Side-chain edits to a minibinder against the damage-inducible protein DinB

This site on DinB posed a problem of mixed chemistry. Leucines, an isoleucine and a tyrosine lay among lysines, an arginine and a glutamate, spread over strands, loops and a helix. A binder had to cover the nonpolar groups while leaving the charges paired or exposed to water. The structures were modeled, and every effect on binding should be read as a prediction drawn from them.

Target sequence: MGSTIMTSSILRELDKEVPSTRNCLERVPENLYGYKPHPTSMELGYLTTLVAQIPLWIAAMIENGEIDLATFTRLSPKSTTEMVSYFEDNIYKAKTSLHNIKDEDLSRTFTLKTQGKVLISQKLEESISEAINHWIHHRGQLTVYMRMNGIPVPSIYGPSADENPFK

Starting binder, 82 residues: GSSPEEQEKKLKRLMSAIKKGKIKVNDQEFIPVMEDGKEVLVAVVFIRNLDGGDDPDEIEVVSVDVTEEQKKELLEVIAEYN

A model of the two together, with the target as the first chain:
Amino acid sequence: MGSTIMTSSILRELDKEVPSTRNCLERVPENLYGYKPHPTSMELGYLTTLVAQIPLWIAAMIENGEIDLATFTRLSPKSTTEMVSYFEDNIYKAKTSLHNIKDEDLSRTFTLKTQGKVLISQKLEESISEAINHWIHHRGQLTVYMRMNGIPVPSIYGPSADENPFK
Amino acid sequence: GSSPEEQEKKLKRLMSAIKKGKIKVNDQEFIPVMEDGKEVLVAVVFIRNLDGGDDPDEIEVVSVDVTEEQKKELLEVIAEYN
């Protein structure tokens, strides 16, 4: 008998974050993907790609137990439609992977590498939690990039200047 | 991994490619790791190779050990030329 209390909680968390994330991604036009607020900042297109891709990191963490940054997928969607489709696909993969494991699997080791060099080695649970925090952090950055470019920011956890879901 | 001399040459090639417009830096991370009992700072740089072979939109990763002084220099090169 394997518990799924923790894995189910993670699945619900993922689910709750999907609609507002999709709303962000679908509003960013591809002609703005080259925008940068500072020379060392990410381009908007790269940032939207991170927001769309991080659920795939969660799937890979579960399925492979490791990610090597040098060989991990390099898909870079070129259009808003492709970006949203990519996100939807990645979310599906993340949910499927989470659905197929039990709480005891969360104690397995995950290893992050670059060109074979180990950068981080820790419990899968910690890596999934950090990936979700990383995802939400970048979504927060994305809303700032959106505001700077006059793109309406969706409601996330409550009203934004552009949307009030409590009206 | 490789020798300090090899890491320094790799960093110089990276910065030269940035200065010449041959690559575009999309993101960079600086991660402290332990190597042989010493803390080493690893620069992980996400690039697009503009002279690239198969797919110029593909993101590649360059990893190089850096000192704090070299980190500062790399960031200055990115800020000025990227």

Each variant was made from, and compared with, the working design, meaning the best one up to that point. Edits always refer to the binder.

1. With D27F and F46Q in place, the target was predicted to be engaged less well than by the working design. Binder Asp27 had rested against target Met42 and Tyr46, whereas phenylalanine reached only Met42. Glutamine at binder position 46 kept the contact with target Tyr46, but binder Lys24 lost its salt bridge to target Glu43. Neither edit could be blamed individually, and both were dropped.

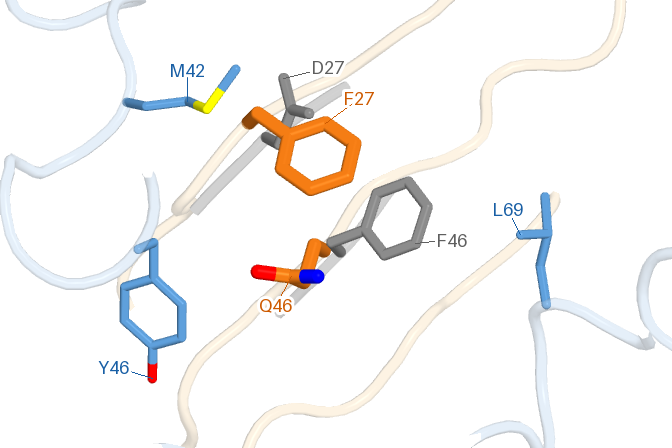
D27F and F46Q near target Met42, Tyr46 and Leu69, with old side chains gray, new ones orange and target residues blue. Each close-up shows one of several predicted models, with close polar atoms joined by dashes; the discussion ignores those that don't recur across predictions.

2. The A79L edit preserved predicted binding. Alanine in the binder's second helix had grazed target Pro39 and Thr40, and the larger leucine settled against Pro39. This added nonpolar contact brought no evident benefit and was not kept.

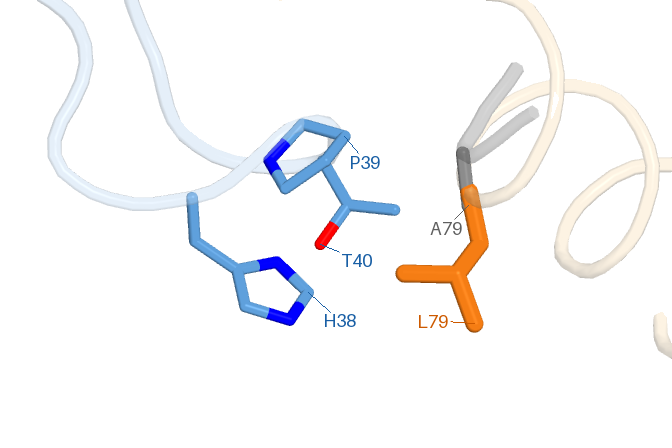
A79L beside target His38, Pro39 and Thr40.

3. If E35L were made, the model indicated, binding would probably be severely compromised. Glu35, in the binder's first strand, had lain along target Lys117 and formed a salt bridge with it. Leucine could not pair with that charge, and the variant could not be placed reliably on the target. The salt bridge may therefore have anchored the complex, and Glu35 stayed.

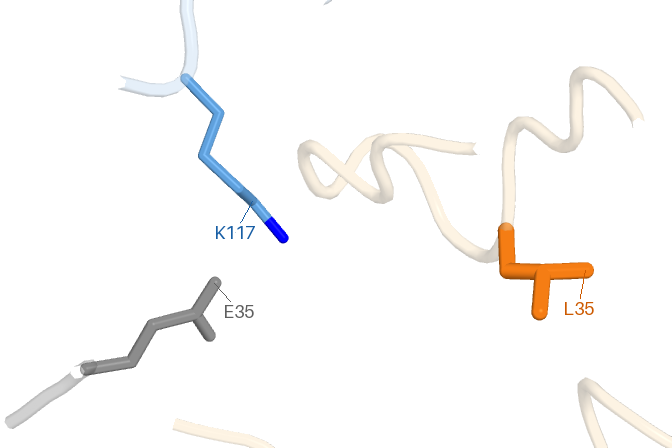
E35L near target Lys117, with the variant laid onto the earlier design's pose.

4. Predicted binding after D27P and I78T was far worse than that of the working design. Binder Asp27 had touched target Met42 and Tyr46, and binder Ile78 had touched target Thr40, but the variant had no dependable binding arrangement. Proline, lacking a backbone NH, may have disrupted the first strand, although its effect could not be separated from that of threonine. Both edits were discarded.

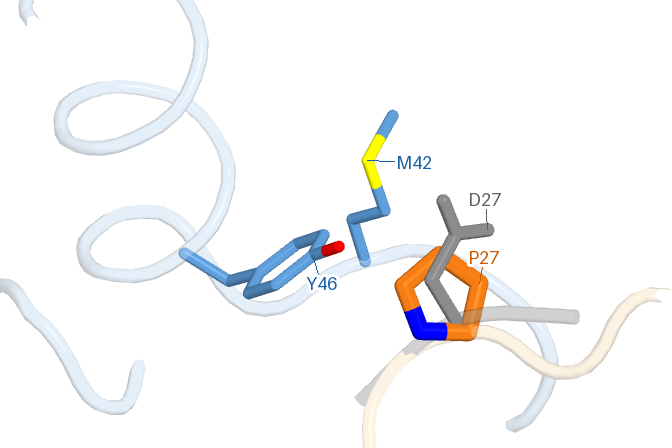
D27P near target Met42 and Tyr46.

5. For the E60K variant, predicted binding persisted essentially unchanged. Glu60, in the binder's third strand, had only brushed target Arg74, and lysine found no stable partner. Elsewhere, binder Arg48 lost its salt bridge to target Glu43 and approached the like charge of Lys78, while binder Asp57 gained a backbone hydrogen bond to target Ser76. These shifts may have offset one another. The edit was not adopted.

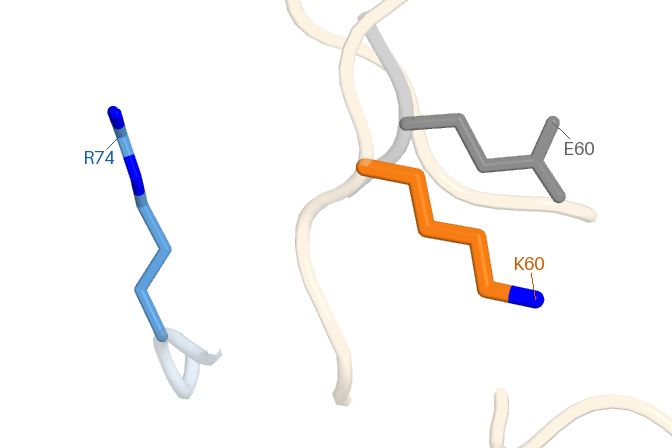
E60K beside target Arg74.

6. The V61M variant was predicted to be a weaker binder than the working design. Both side chains lay against target Leu69 and Ala70, so the contacts did not explain the loss. Compact, β-branched valine may have suited the third strand better than flexible methionine, and it was retained.

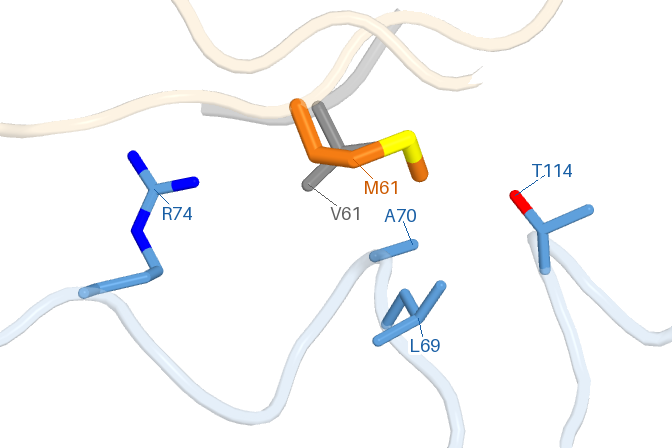
V61M among target Leu69, Ala70, Arg74 and Thr114.

7. With N26L in place, the modeled binder engaged the target better than the working design did. Asparagine and leucine both met target Tyr46 from the first strand, but a hydrocarbon side chain plausibly covered the ring without the cost of desolvating an amide. Binder Phe46 also gained contact with target Arg74, and binder Ile59 with Ser76, while contacts with target Met42, Ala70 and Thr40 lapsed. N26L entered the working design.

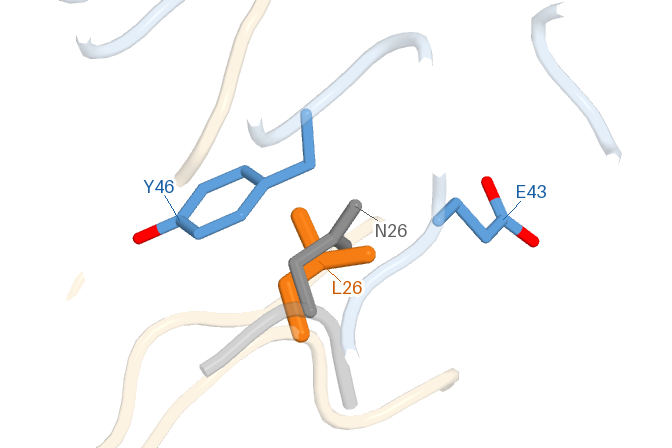
N26L near target Glu43 and Tyr46.

8. The L26I edit left predicted binding about level. Isoleucine lay against target Tyr46 as leucine had. Contacts with target Met42, Ala70 and Thr40 returned, while others, including binder Lys10's hydrogen bond to target Gln115, disappeared. Nonpolar character seemed to matter more here than branching, and Leu26 remained.

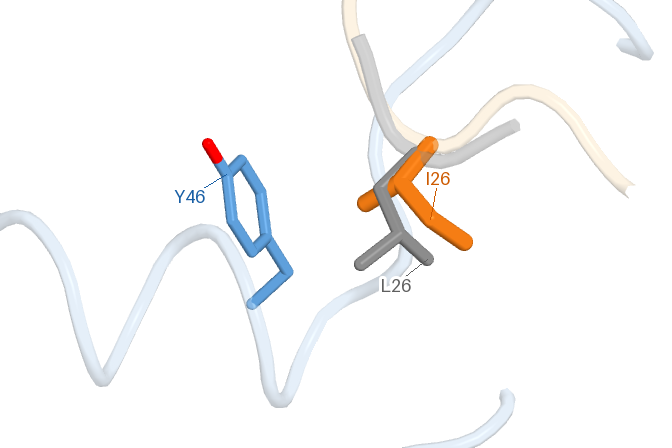
L26I beside target Tyr46.

9. If R48H and D57E were made together, the model suggested, binding would probably be improved. Binder Arg48, by then only skimming target Glu43, gave way to a histidine that skimmed target Ser76. Glutamate at binder loop position 57 kept aspartate's backbone hydrogen bond to Ser76. These contacts did not account for the gain, and neither edit was tried alone. Both were carried forward.

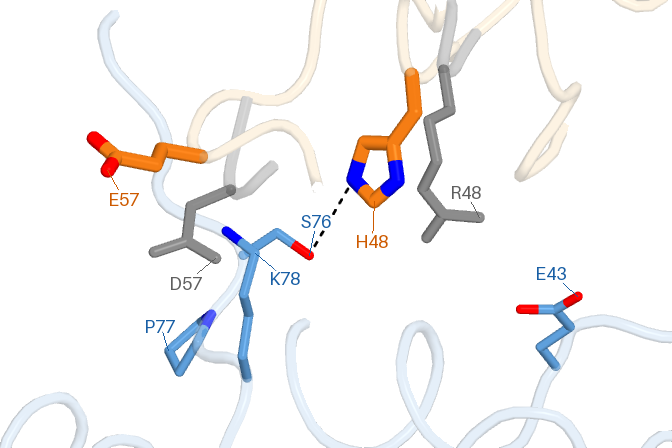
R48H and D57E near target Glu43, Ser76, Pro77 and Lys78.

10. Binding after S63D was computed to be worse than that of the working design. Ser63, in the third strand, had touched and hydrogen-bonded to target Thr114. Aspartate did the same and added a hydrogen bond to target Gln115, but binder Lys10 lost its own bond to Gln115, and binder Glu57 neared the like-charged target Glu82. A carboxylate may have been costly to accommodate among these neutral groups, so serine was kept.

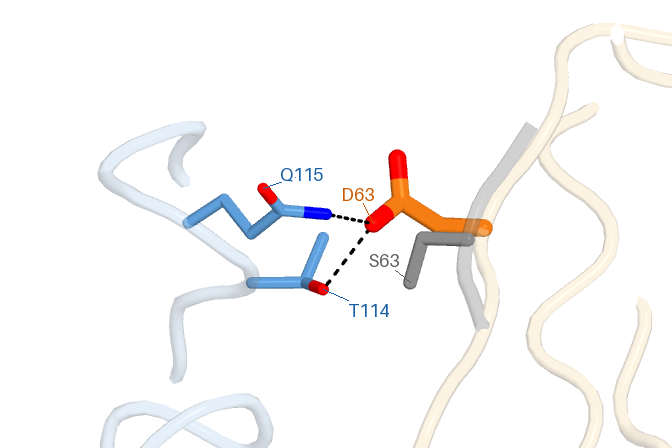
S63D beside target Thr114 and Gln115.

11. For the H48N variant, binding probably held steady. Histidine had been marginally in touch with target Ser76, and asparagine was similarly distant from Ser76 and Lys78. This second-strand position appeared to contribute little directly, and His48 stayed.

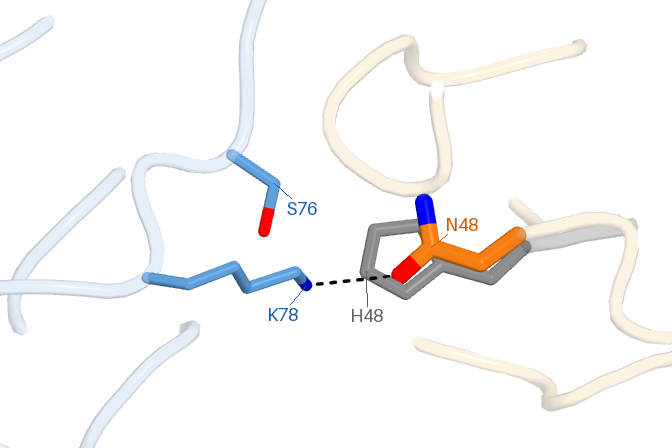
H48N near target Ser76 and Lys78.

12. The variant carrying F46D and N82I was about equal to the working design in predicted binding. Binder Phe46, in the second strand, had leaned on target Arg74. Aspartate formed a salt bridge with that arginine and a hydrogen bond with target Tyr46. At the binder's C terminus, isoleucine met target Pro39, where asparagine had only grazed Lys36. Polar pairing may have replaced the ring's contribution, but compensation by Ile82 could not be excluded. Neither edit was kept.

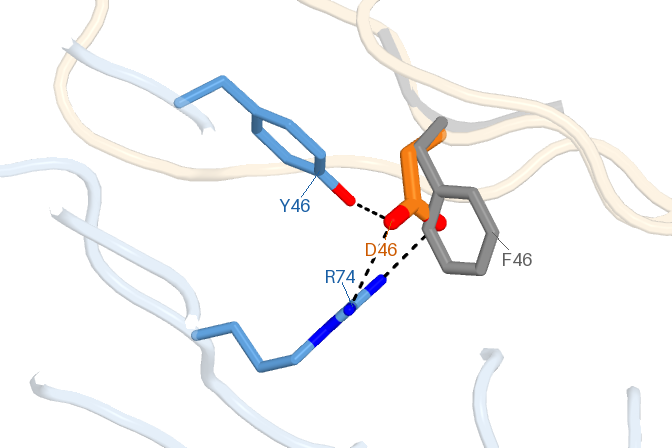
F46D near target Tyr46 and Arg74.

13. With E58P in place, the target was expected to be engaged about as well as by the working design. Binder Glu58 had lightly touched target Thr73, Arg74 and Leu75, and proline lightly touched Arg74 alone. This loop position apparently needed neither charge nor flexibility. The working design was unchanged.

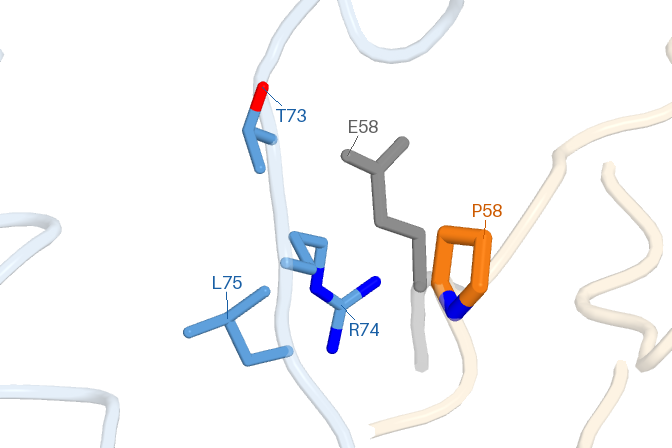
E58P near target Thr73, Arg74 and Leu75.

14. The F46V edit diminished predicted binding. Valine touched target Tyr46 but gave up phenylalanine's contact with target Arg74, and binder Ile59 lost hold of Tyr46. New contacts with target Glu43 and Thr40 did not compensate. Unlike phenylalanine or aspartate, valine offered the arginine neither a ring nor an opposite charge, which may explain the loss. Phe46 was retained.

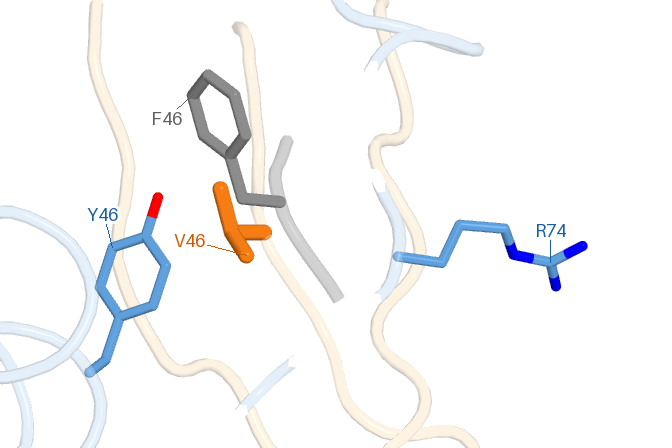
F46V near target Tyr46 and Arg74.

15. If I31F were made, binding would probably be improved, according to the model. Ile31, in the binder's first strand, had scarcely reached target Leu119, whereas phenylalanine nestled against target Leu112, Leu119 and Ile120. The larger ring likely buried a hydrophobic patch that had been poorly covered. The edit was adopted.

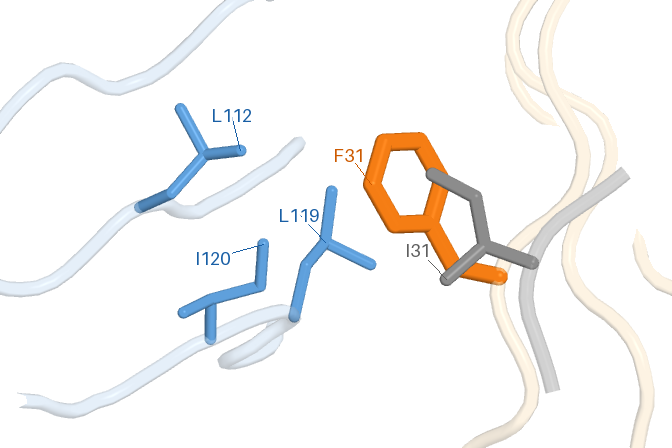
I31F beside target Leu112, Leu119 and Ile120.

The best design combined N26L, I31F, R48H and D57E. It was predicted to bind far better than the starting design, and its interface was modeled with confidence.

Final sequence: GSSPEEQEKKLKRLMSAIKKGKIKVLDQEFFPVMEDGKEVLVAVVFIHNLDGGDDPEEIEVVSVDVTEEQKKELLEVIAEYN

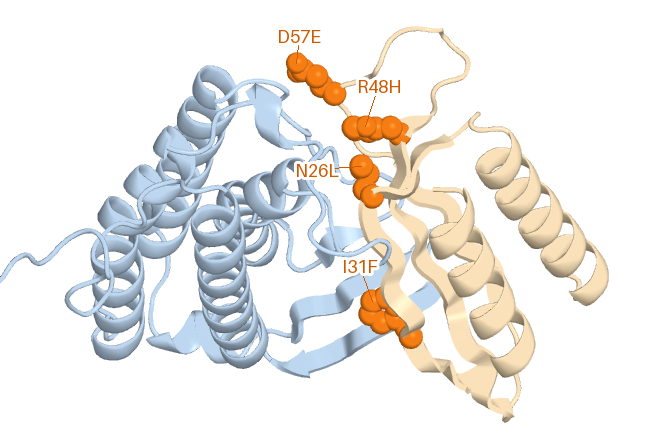
The whole final complex, with the target pale blue, the binder pale orange and side chains that differ from the start as orange spheres.

For this target, the predictions favored nonpolar cover in two places: leucine or isoleucine at binder position 26 against target Tyr46, and phenylalanine at 31 against target Leu112, Leu119 and Ile120. They also favored binder Glu35 paired with target Lys117, compact Val61 against target Leu69, and neutral Ser63 bonded to target Thr114. Binder position 46 appeared to need a partner for target Arg74, either phenylalanine or possibly aspartate.

The final model drew further support from salt bridges joining binder Lys24 to target Glu43 and binder Asp65 to target Lys117, and from backbone hydrogen bonds joining binder Glu57 and Ile59 to target Ser76 and Arg74. His48 and Glu57 were favored as a pair, while binder positions 58, 60 and 79 tolerated the edits tried.

The predictions argued against leucine at binder position 35, valine at 46, methionine at 61 and aspartate at 63, and against combining D27F with F46Q or D27P with I78T. An extra contact or hydrogen bond was not in itself enough to improve predicted binding.